# Reading a binding site on a Microbacterium thioredoxin domain

An arginine sits on a strand of our target, a thioredoxin domain-containing protein from Microbacterium, offering a positive charge beside a run of greasy isoleucines. Next to that strand lies a helix with both hydrophobic and polar side chains. We approach this surface with a 63-residue minibinder.

Target sequence: MFEGVTETGEAVSSDDFLGDVLVVNFWYAACGPCIVEAPLLEQVWQKSKDEDVSFLGVNTYDQPATALSFAKDNGVTYPSVIDVVDGRVKLAFAQVTPIQATPTTLVIDRQGRVAARIIGQLASASILSTLVSDALDEDSP

Starting binder: QKFVEYDIPPDEAFERVMKKRLPPGYALPYVEGASTIIEVPLPDGSTLVFAIKDGKLYAVIRR

Backbone model:
């Protein structure tokens, strides 16, 4: 359960994502591994955006203008909540799973449960795609 | 050895373990300098944990 404002000034809340698999990525602009993984996250977003999947960044240290420049420079098209002032969005996720490294990527299933936690730089788009596909399928033996 | 080293690319190994086409190991090696840790909670309350180090995937179920 969270509420926040994106880098473009739009309000977002956890209610906007009900019924979707939600990929949450914790990042900031000066984070080298965040830069390296950005195109991989975007590849998965582009492949999955027409399914019941949403992506949301949570920017932990930057002002909106810096987050916008990062998105433009790195081709990121999904929104990020700017969480620098009080860290409330990060705190909301921390209540159900540890978030002590940046980057961290969470895959949240349709019921709002943490289906996976990726700590550190995403190594390949296919890893995240597999996790998202598994979460969409819920009965993946 | 309790470690299972998969002799295929790490993303392929990851997919096969997730789809239960390969078994996880019984422990992770000490993964100082691992670039990525992936944790997948399982229905029985255990956690499937992956580590990627030096281009290789390792996997274990942690109770």
């Amino acid at each position: 359960m969270f509420e926040g404002v994106t880098e473009t000034g739009e309000a977002v809340s956890s209610d906007d994502f009900l019924g979707d698999v939600l990929v949450v990525n914790f990042w900031y602009a000066a984070c080298g591994p965040c830069i390296v993984e950005a195109p991989l996250l975007e590849q998965v977003w582009q492949k999955s955006k027409d399914e019941d999947v949403s992506f949301l960044g949570v920017n932990t240290y930057d002002q909106p203008a810096t987050a916008l420049s990062f998105a433009k420079d790195n081709g990121v098209t999904y929104p990020s909540v700017i969480d620098v002032v009080d860290g409330r969005v990060k705190l909301a996720f921390a209540q159900v799973t540890p978030i002590q490294a940046t980057p961290t990527t969470l895959v949240i299933d349709r019921q709002g449960r943490v289906a996976a936690r990726i700590i550190g730089q995403l190594a390949s788009a296919s890893i995240l795609s597999t996790l998202v596909s598994d979460a969409l399928d819920e009965d993946s033996p | 050895q309790k470690f299972v080293e998969y002799d295929i690319p790490p993303d392929e190994a990851f997919e096969r373990v997730m789809k239960k086409r390969l078994p996880p190991g019984y422990a992770l090696p000490y993964v100082e300098g691992a670039s990525t840790i992936i944790e997948v909670p399982l229905p029985d309350g255990s956690t499937l944990v992956f580590a990627i180090k030096d281009g290789k995937l390792y996997a274990v179920i942690r109770r």

Nothing here is measured: the structures are computed, and the effect of each swap is inferred from how a prediction rates the interface.

The binder's first strand pairs with the target's strand at R117 and I119, while its helix rests against the target's S126, I127, T130, L131 and D134. All swaps are in the binder, and every residue numbered above 63 belongs to the target. Each mutant is built on the reference, the best design so far, and compared with it.

## E15K, K19Y and E39R

On the binder's helix, E15 grazes the target's T130 and K19 has no lasting contact. On the strand, E39 forms a backbone hydrogen bond and a salt bridge with R117. Are E15K, K19Y and E39R neutral as far as binding goes?

No, they are predicted to be detrimental. K15 and Y19 both settle against T130, and R39 keeps the backbone bond. But the salt bridge gives way to neighbouring positive charges, a plausible cost, though the swaps cannot be separated here.

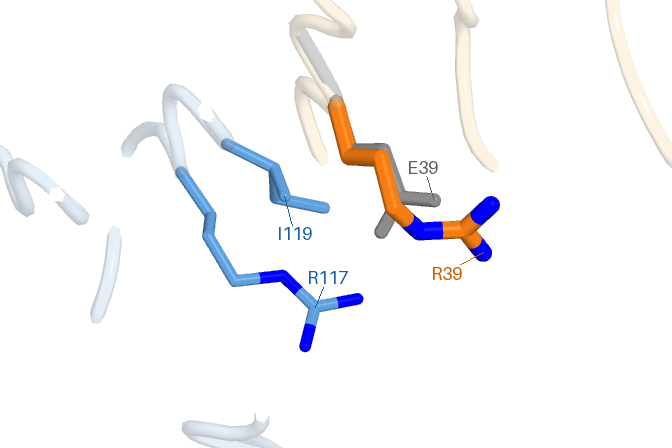
E39R beside the target's R117 and I119, with the old side chain in gray, the new one in orange and target residues in blue. The close-ups each come from a single predicted structure, whose polar contacts are dashed; a bond that most other predictions lack is treated as absent in the text.

## P9D, R21K, L22S and P23V

These loop positions all lack a stable hold on the target. Gain, loss or no change from P9D, R21K, L22S and P23V?

Essentially no change in predicted binding, so the reference stays. K21 forms a salt bridge with the target's D134, the binder's D11 moves its hydrogen bond from S126 to S124, and E15 bonds to S126. New contacts do not automatically add up to a better design.

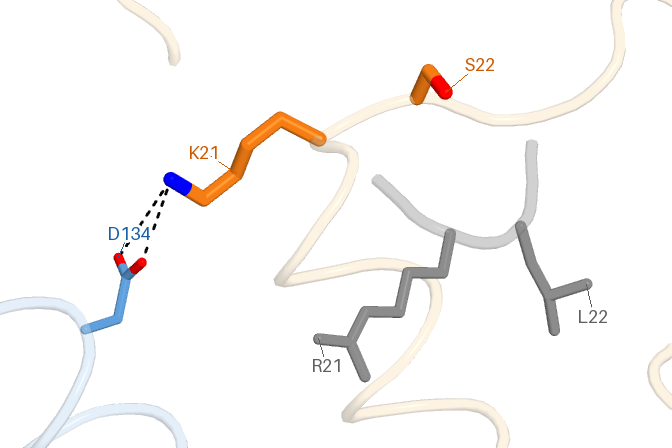
R21K and L22S with the target's D134, the old binder overlaid on the new pose.

## L28E

L28 sits in a loop, without lasting target contact. Does L28E improve complementarity at the interface?

No, predicted binding worsens. E28 does not engage the target either, so the contacts offer no explanation. Perhaps the leucine helps hold the binder's own fold together.

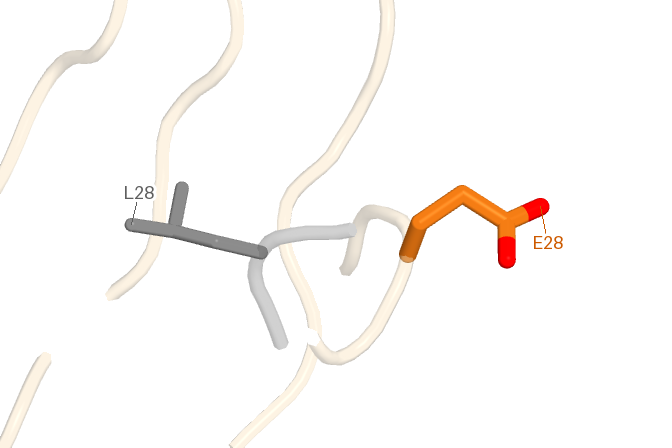
L28E, with the old binder overlaid on the new pose and no target residue close enough to draw.

## E5K, P10V, R21K and P29V

P10 lies in the binder's helix, while E5, R21 and P29 are in loops. None holds the target steadily. Are E5K, P10V, R21K and P29V a neutral set?

No, the prediction says they are beneficial, and this mutant becomes the reference. K21 forms salt bridges with the target's D134 and E138, V10 brushes I127, and D11 now bonds to S124 while leaning on S126. Lysine suits that acidic patch, but R21K also appeared in the neutral mutant, so we cannot hand it the credit.

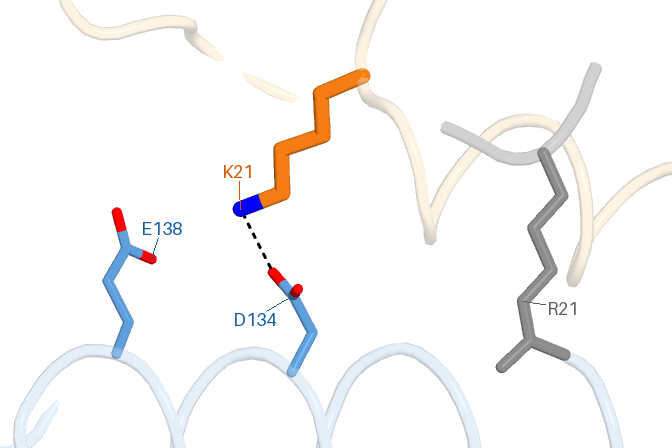
R21K with the target's D134 and E138, the old binder overlaid on the new pose.

## V10I, K21R, I38A and I52V

V10 brushes the target's I127, and K21 pairs with D134 and E138. I38, on the first strand, nestles against I118 and I127, while I52, on the second, lightly touches A123 and I127. Gain, loss or no change from V10I, K21R, I38A and I52V?

A predicted loss. Positions 10, 21 and 52 let go of the target, and A38 only skims R117 and I118. The binder's T36 also loses its hydrogen bond to the Q121 backbone, and I37 its packing against I119. Thinner hydrophobic packing and the missing salt bridges may both contribute.

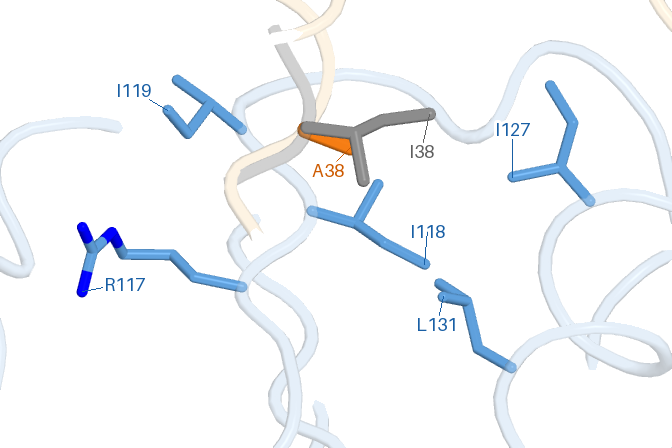
I38A among the target's R117, I118, I119, I127 and L131.

## D11Q, M18W and E39L

D11 bonds to the target's S124, M18 lies against T130, L131 and D134, and E39 pairs with R117. Do D11Q, M18W and E39L make for a better fit?

No, predicted binding worsens sharply, and the binder can no longer be placed with confidence. Leucine cannot form a salt bridge, tryptophan may crowd the target's helix, and glutamine drops the charge at position 11. Any of these could be responsible.

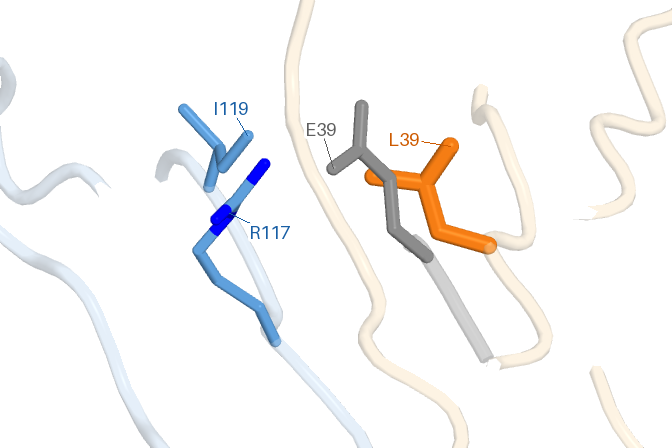
E39L near the target's R117 and I119, with the mutant overlaid on the earlier design's pose.

## P9D

P9 sits in the loop just before the binder's helix, with no regular target contact. Is P9D alone neutral for binding?

No, it is predicted to help, and it joins the reference. D9 makes no lasting contact either. Aspartate often stabilizes the start of a helix, which might apply here, although the same swap brought no net gain with different companions earlier.

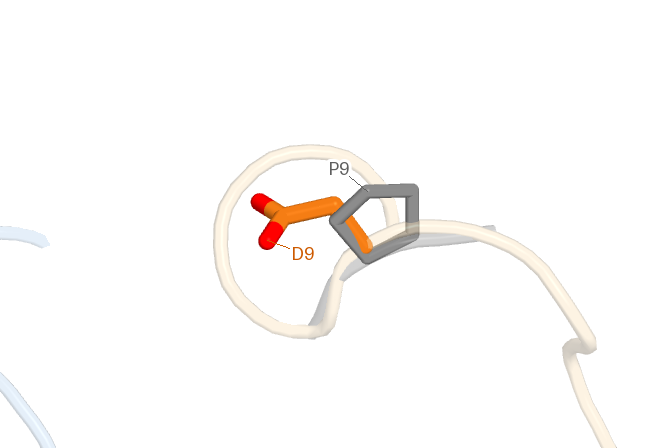
P9D, with no target residue near enough to show.

## F14E, E15Q and I37K

F14 rests on the target's I127, T130 and L131. In the current reference E15 hydrogen-bonds to S126, and I37 lies against I119 while bonding to its backbone. Gain, loss or no change from F14E, E15Q and I37K?

A large predicted loss, with no reliable docking arrangement left. Putting charges in place of hydrophobic side chains on both the helix and the strand probably suits this greasy surface poorly.

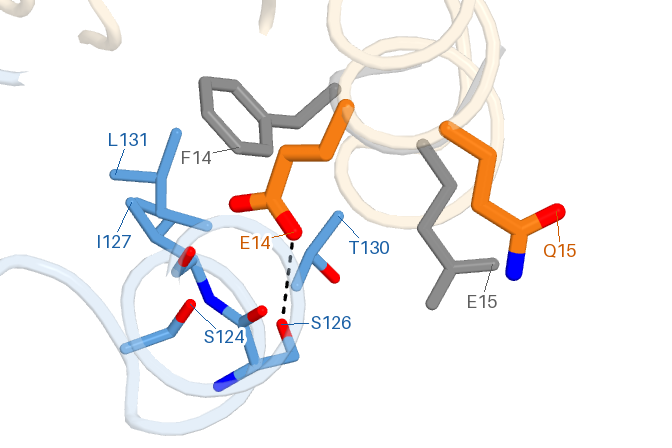
F14E and E15Q with the target's S124, S126, I127, T130 and L131.

## V60A

V60 is on the binder's third strand and has no steady contact with the target. Does V60A improve the match between the two proteins?

No, modelled binding is far worse. A60 makes no contact that would explain this. Valine favors strands more than alanine does and fills more space, so the binder's own sheet may be what suffers.

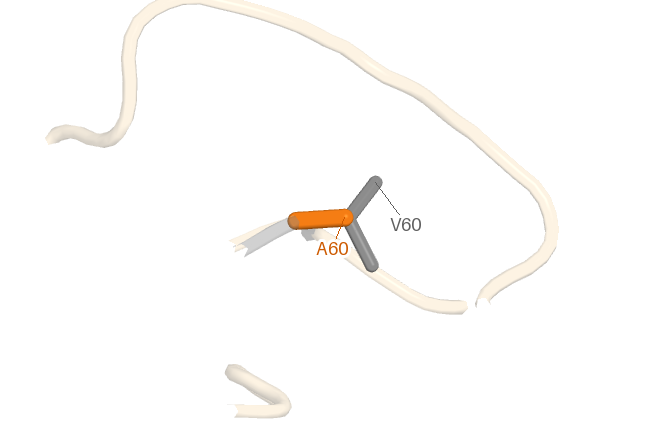
V60A, with no target residue within drawing range.

## F14D

Back on the helix, F14 covers the target's I127, T130 and L131. Is F14D a neutral change?

No, it is predicted to be severely detrimental, and the binder's placement becomes uncertain. This single swap shows that position 14 matters in its own right. A short, charged aspartate presumably cannot cover the patch and is costly to bury.

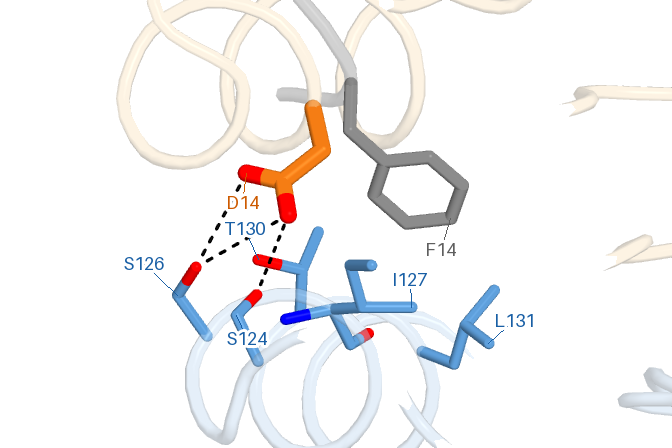
F14D beside the target's S124, S126, I127, T130 and L131.

## Q1M, R16K and L22T

Q1 and L22 are loop residues and R16 is in the helix, all without persistent target contacts. Gain, loss or no change from Q1M, R16K and L22T?

The prediction is a loss. The replacements do not engage the target either, leaving the cause unexplained.

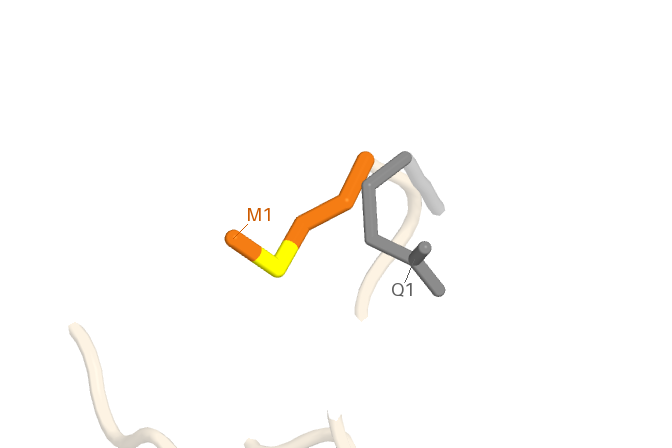
Q1M, with no target residue close enough to appear.

## S35F

S35, on the binder's first strand, just skims the target's I119, G120 and Q121. Does S35F improve complementarity there?

No, predicted binding falls steeply, and no trustworthy pose emerges. A phenyl ring may be too bulky where the chains run close together, or it may disturb the binder's strand.

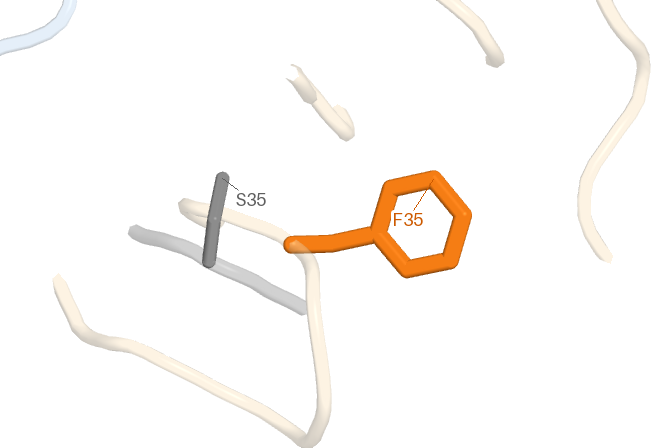
S35F, shown without any target residues.

## F14Y

F14Y adds a single hydroxyl to the ring that sits against the target's I127, T130 and L131. Is that neutral for binding?

No, it is strongly detrimental in the prediction. Y14 contacts D134 instead of the original patch. The binder's M18 loses L131 and D134, and E15 loses its bond to S126. As with the acidic replacements, the likely lesson is that this spot tolerates polar groups poorly.

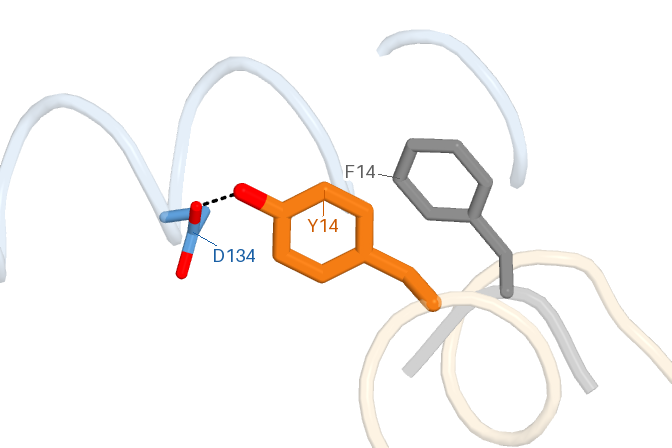
F14Y with the target's D134, the old binder overlaid on the new pose.

## D11P, E32P, I37Y and P41F

D11 engages the target's S124 and S126, and the loop residue E32 has no stable partner. On the strand, I37 pairs with I119, while P41 grazes V114, A115 and A116. Gain, loss or no change from D11P, E32P, I37Y and P41F?

A heavy predicted loss. The strand looks well attached: Y37 keeps its I119 contacts, and F41 presses against V114, A115 and A116 and adds a backbone bond to A115. But P11 cannot hydrogen-bond to S124, and E15 releases S126. Damage at the helix may outweigh the extra strand contacts, though no swap is isolated.

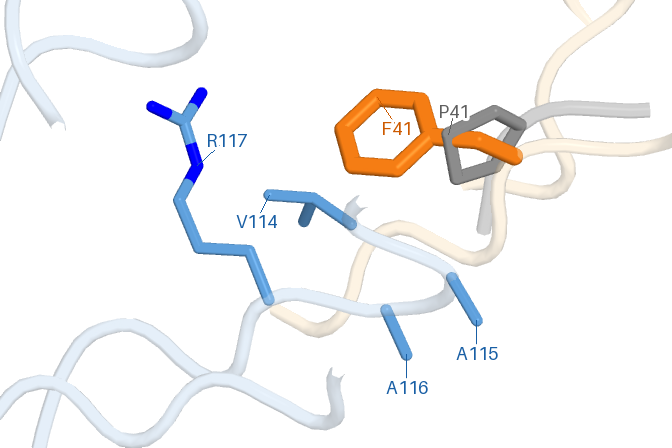
P41F alongside the target's V114, A115, A116 and R117.

## E39R

E39 holds the target's R117 through both its backbone and its acidic side chain. Does E39R, on its own, give a more complementary interface?

No, computed binding is much worse, with no dependable pose. Repulsion between the arginines is the natural reading. Every mutant that removes this glutamate, whether for arginine or leucine, fares worse than its reference.

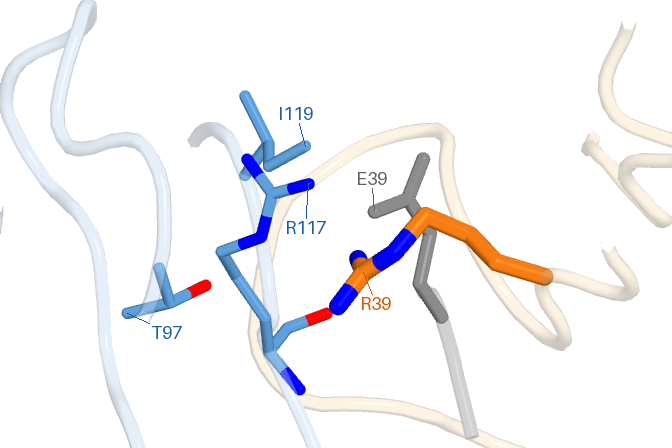
E39R near the target's T97, R117 and I119, with the mutant overlaid on the earlier design's pose.

## A13G

A13 is in the binder's helix and makes no sustained target contact. Is A13G neutral?

No, it is expected to weaken binding. G13 does not engage the target, but nearby E15 loses its hydrogen bond to S126. Glycine's flexibility may loosen the helix that positions it.

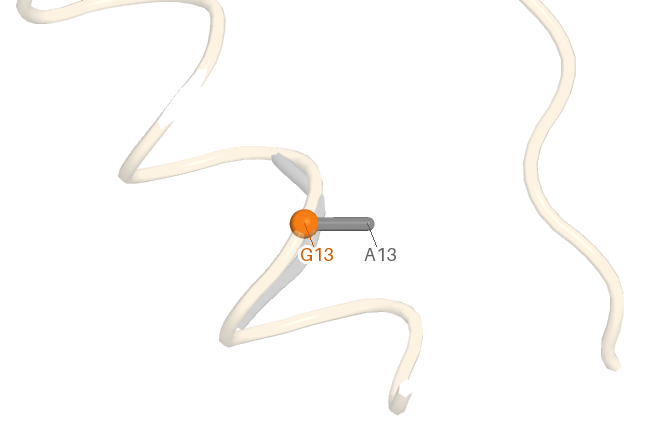
A13G, with no target residue near enough to draw.

## D11E, E15R and I37Y

D11 bonds to the target's S124, E15 bonds to S126, and I37 pairs with I119. Gain, loss or no change from D11E, E15R and I37Y?

A large loss, by prediction. E11 keeps the S124 bond and Y37 keeps the I119 contacts, while R15 only brushes S126. That lost hydrogen bond seems a thin explanation for so large a drop. Both mutants carrying I37Y do badly, but each includes other swaps.

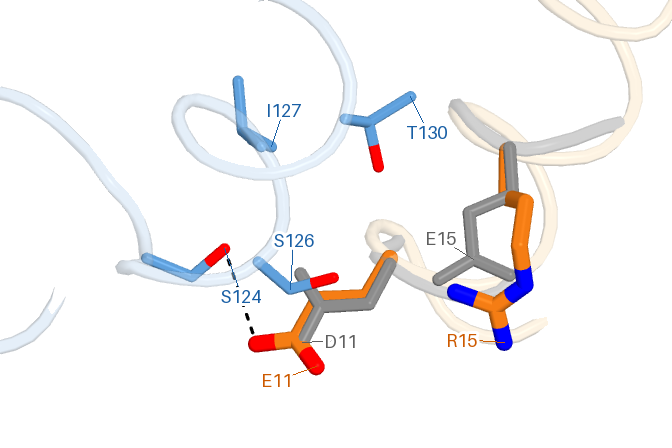
D11E and E15R with the target's S124, S126, I127 and T130.

## L22S, A27I and G33D

L22, A27 and G33 are loop residues without lasting target contacts. Do L22S, A27I and G33D improve complementarity at the interface?

Yes, predicted binding improves, and this mutant becomes the reference. None of the new side chains holds the target, so any better fit is presumably indirect, perhaps through the shape of the binder's loops.

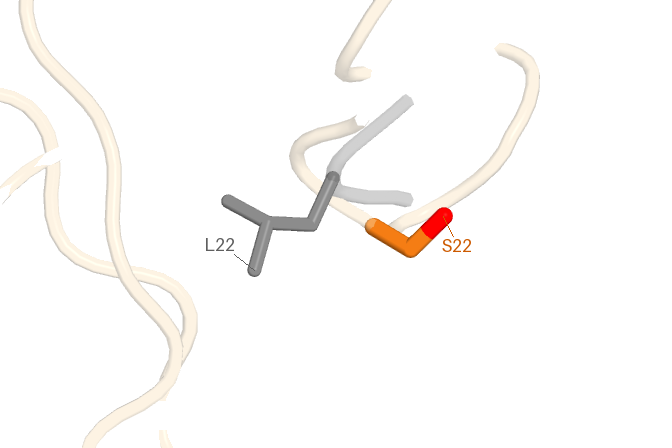
L22S, with no target residue close enough to show.

## The best design

That last mutant is the best overall. It carries E5K, P9D, P10V, R21K, L22S, A27I, P29V and G33D, has a confidently modelled interface, and is predicted to bind far better than the start.

Final binder: QKFVKYDIDVDEAFERVMKKKSPPGYILVYVEDASTIIEVPLPDGSTLVFAIKDGKLYAVIRR

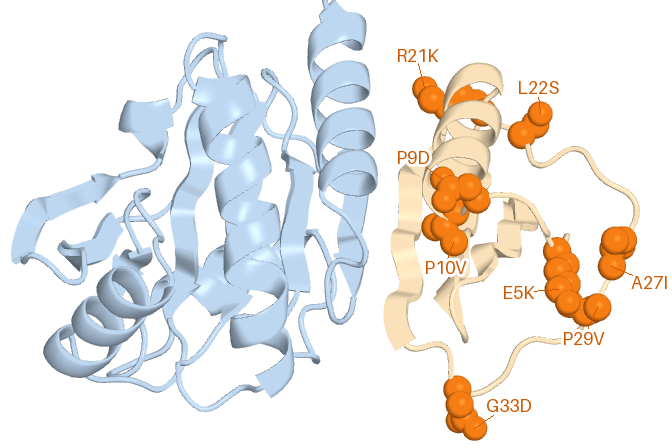
The final complex, with the target in pale blue, the binder in pale orange and side chains that differ from the start as orange spheres.

## What this target wants

Along the target's strand, the predictions favor backbone pairing from binder positions 37 and 39, with an acidic E39 facing R117. Hydrophobic I37 and I38 cover the target's I119, I118 and I127, and T36 bonds to the Q121 backbone. Neighbouring position 35 does far better with serine than with a bulky ring.

Against the target's helix, they favor a nonpolar F14 on I127, T130 and L131, with M18 beside it. At the edges, D11 and E15 hydrogen-bond to S124 and S126, and K21 pairs with D134. Evidence for these edge residues, and for I37, I38 and M18, is less direct because they change only alongside other swaps.

The predictions argue against a positive charge opposite R117 and against polar groups at position 14, even tyrosine's hydroxyl. They also favor keeping A13, L28 and V60, which may support the fold. Positions away from the target deserve attention, since most of the retained swaps make no steady contact with it.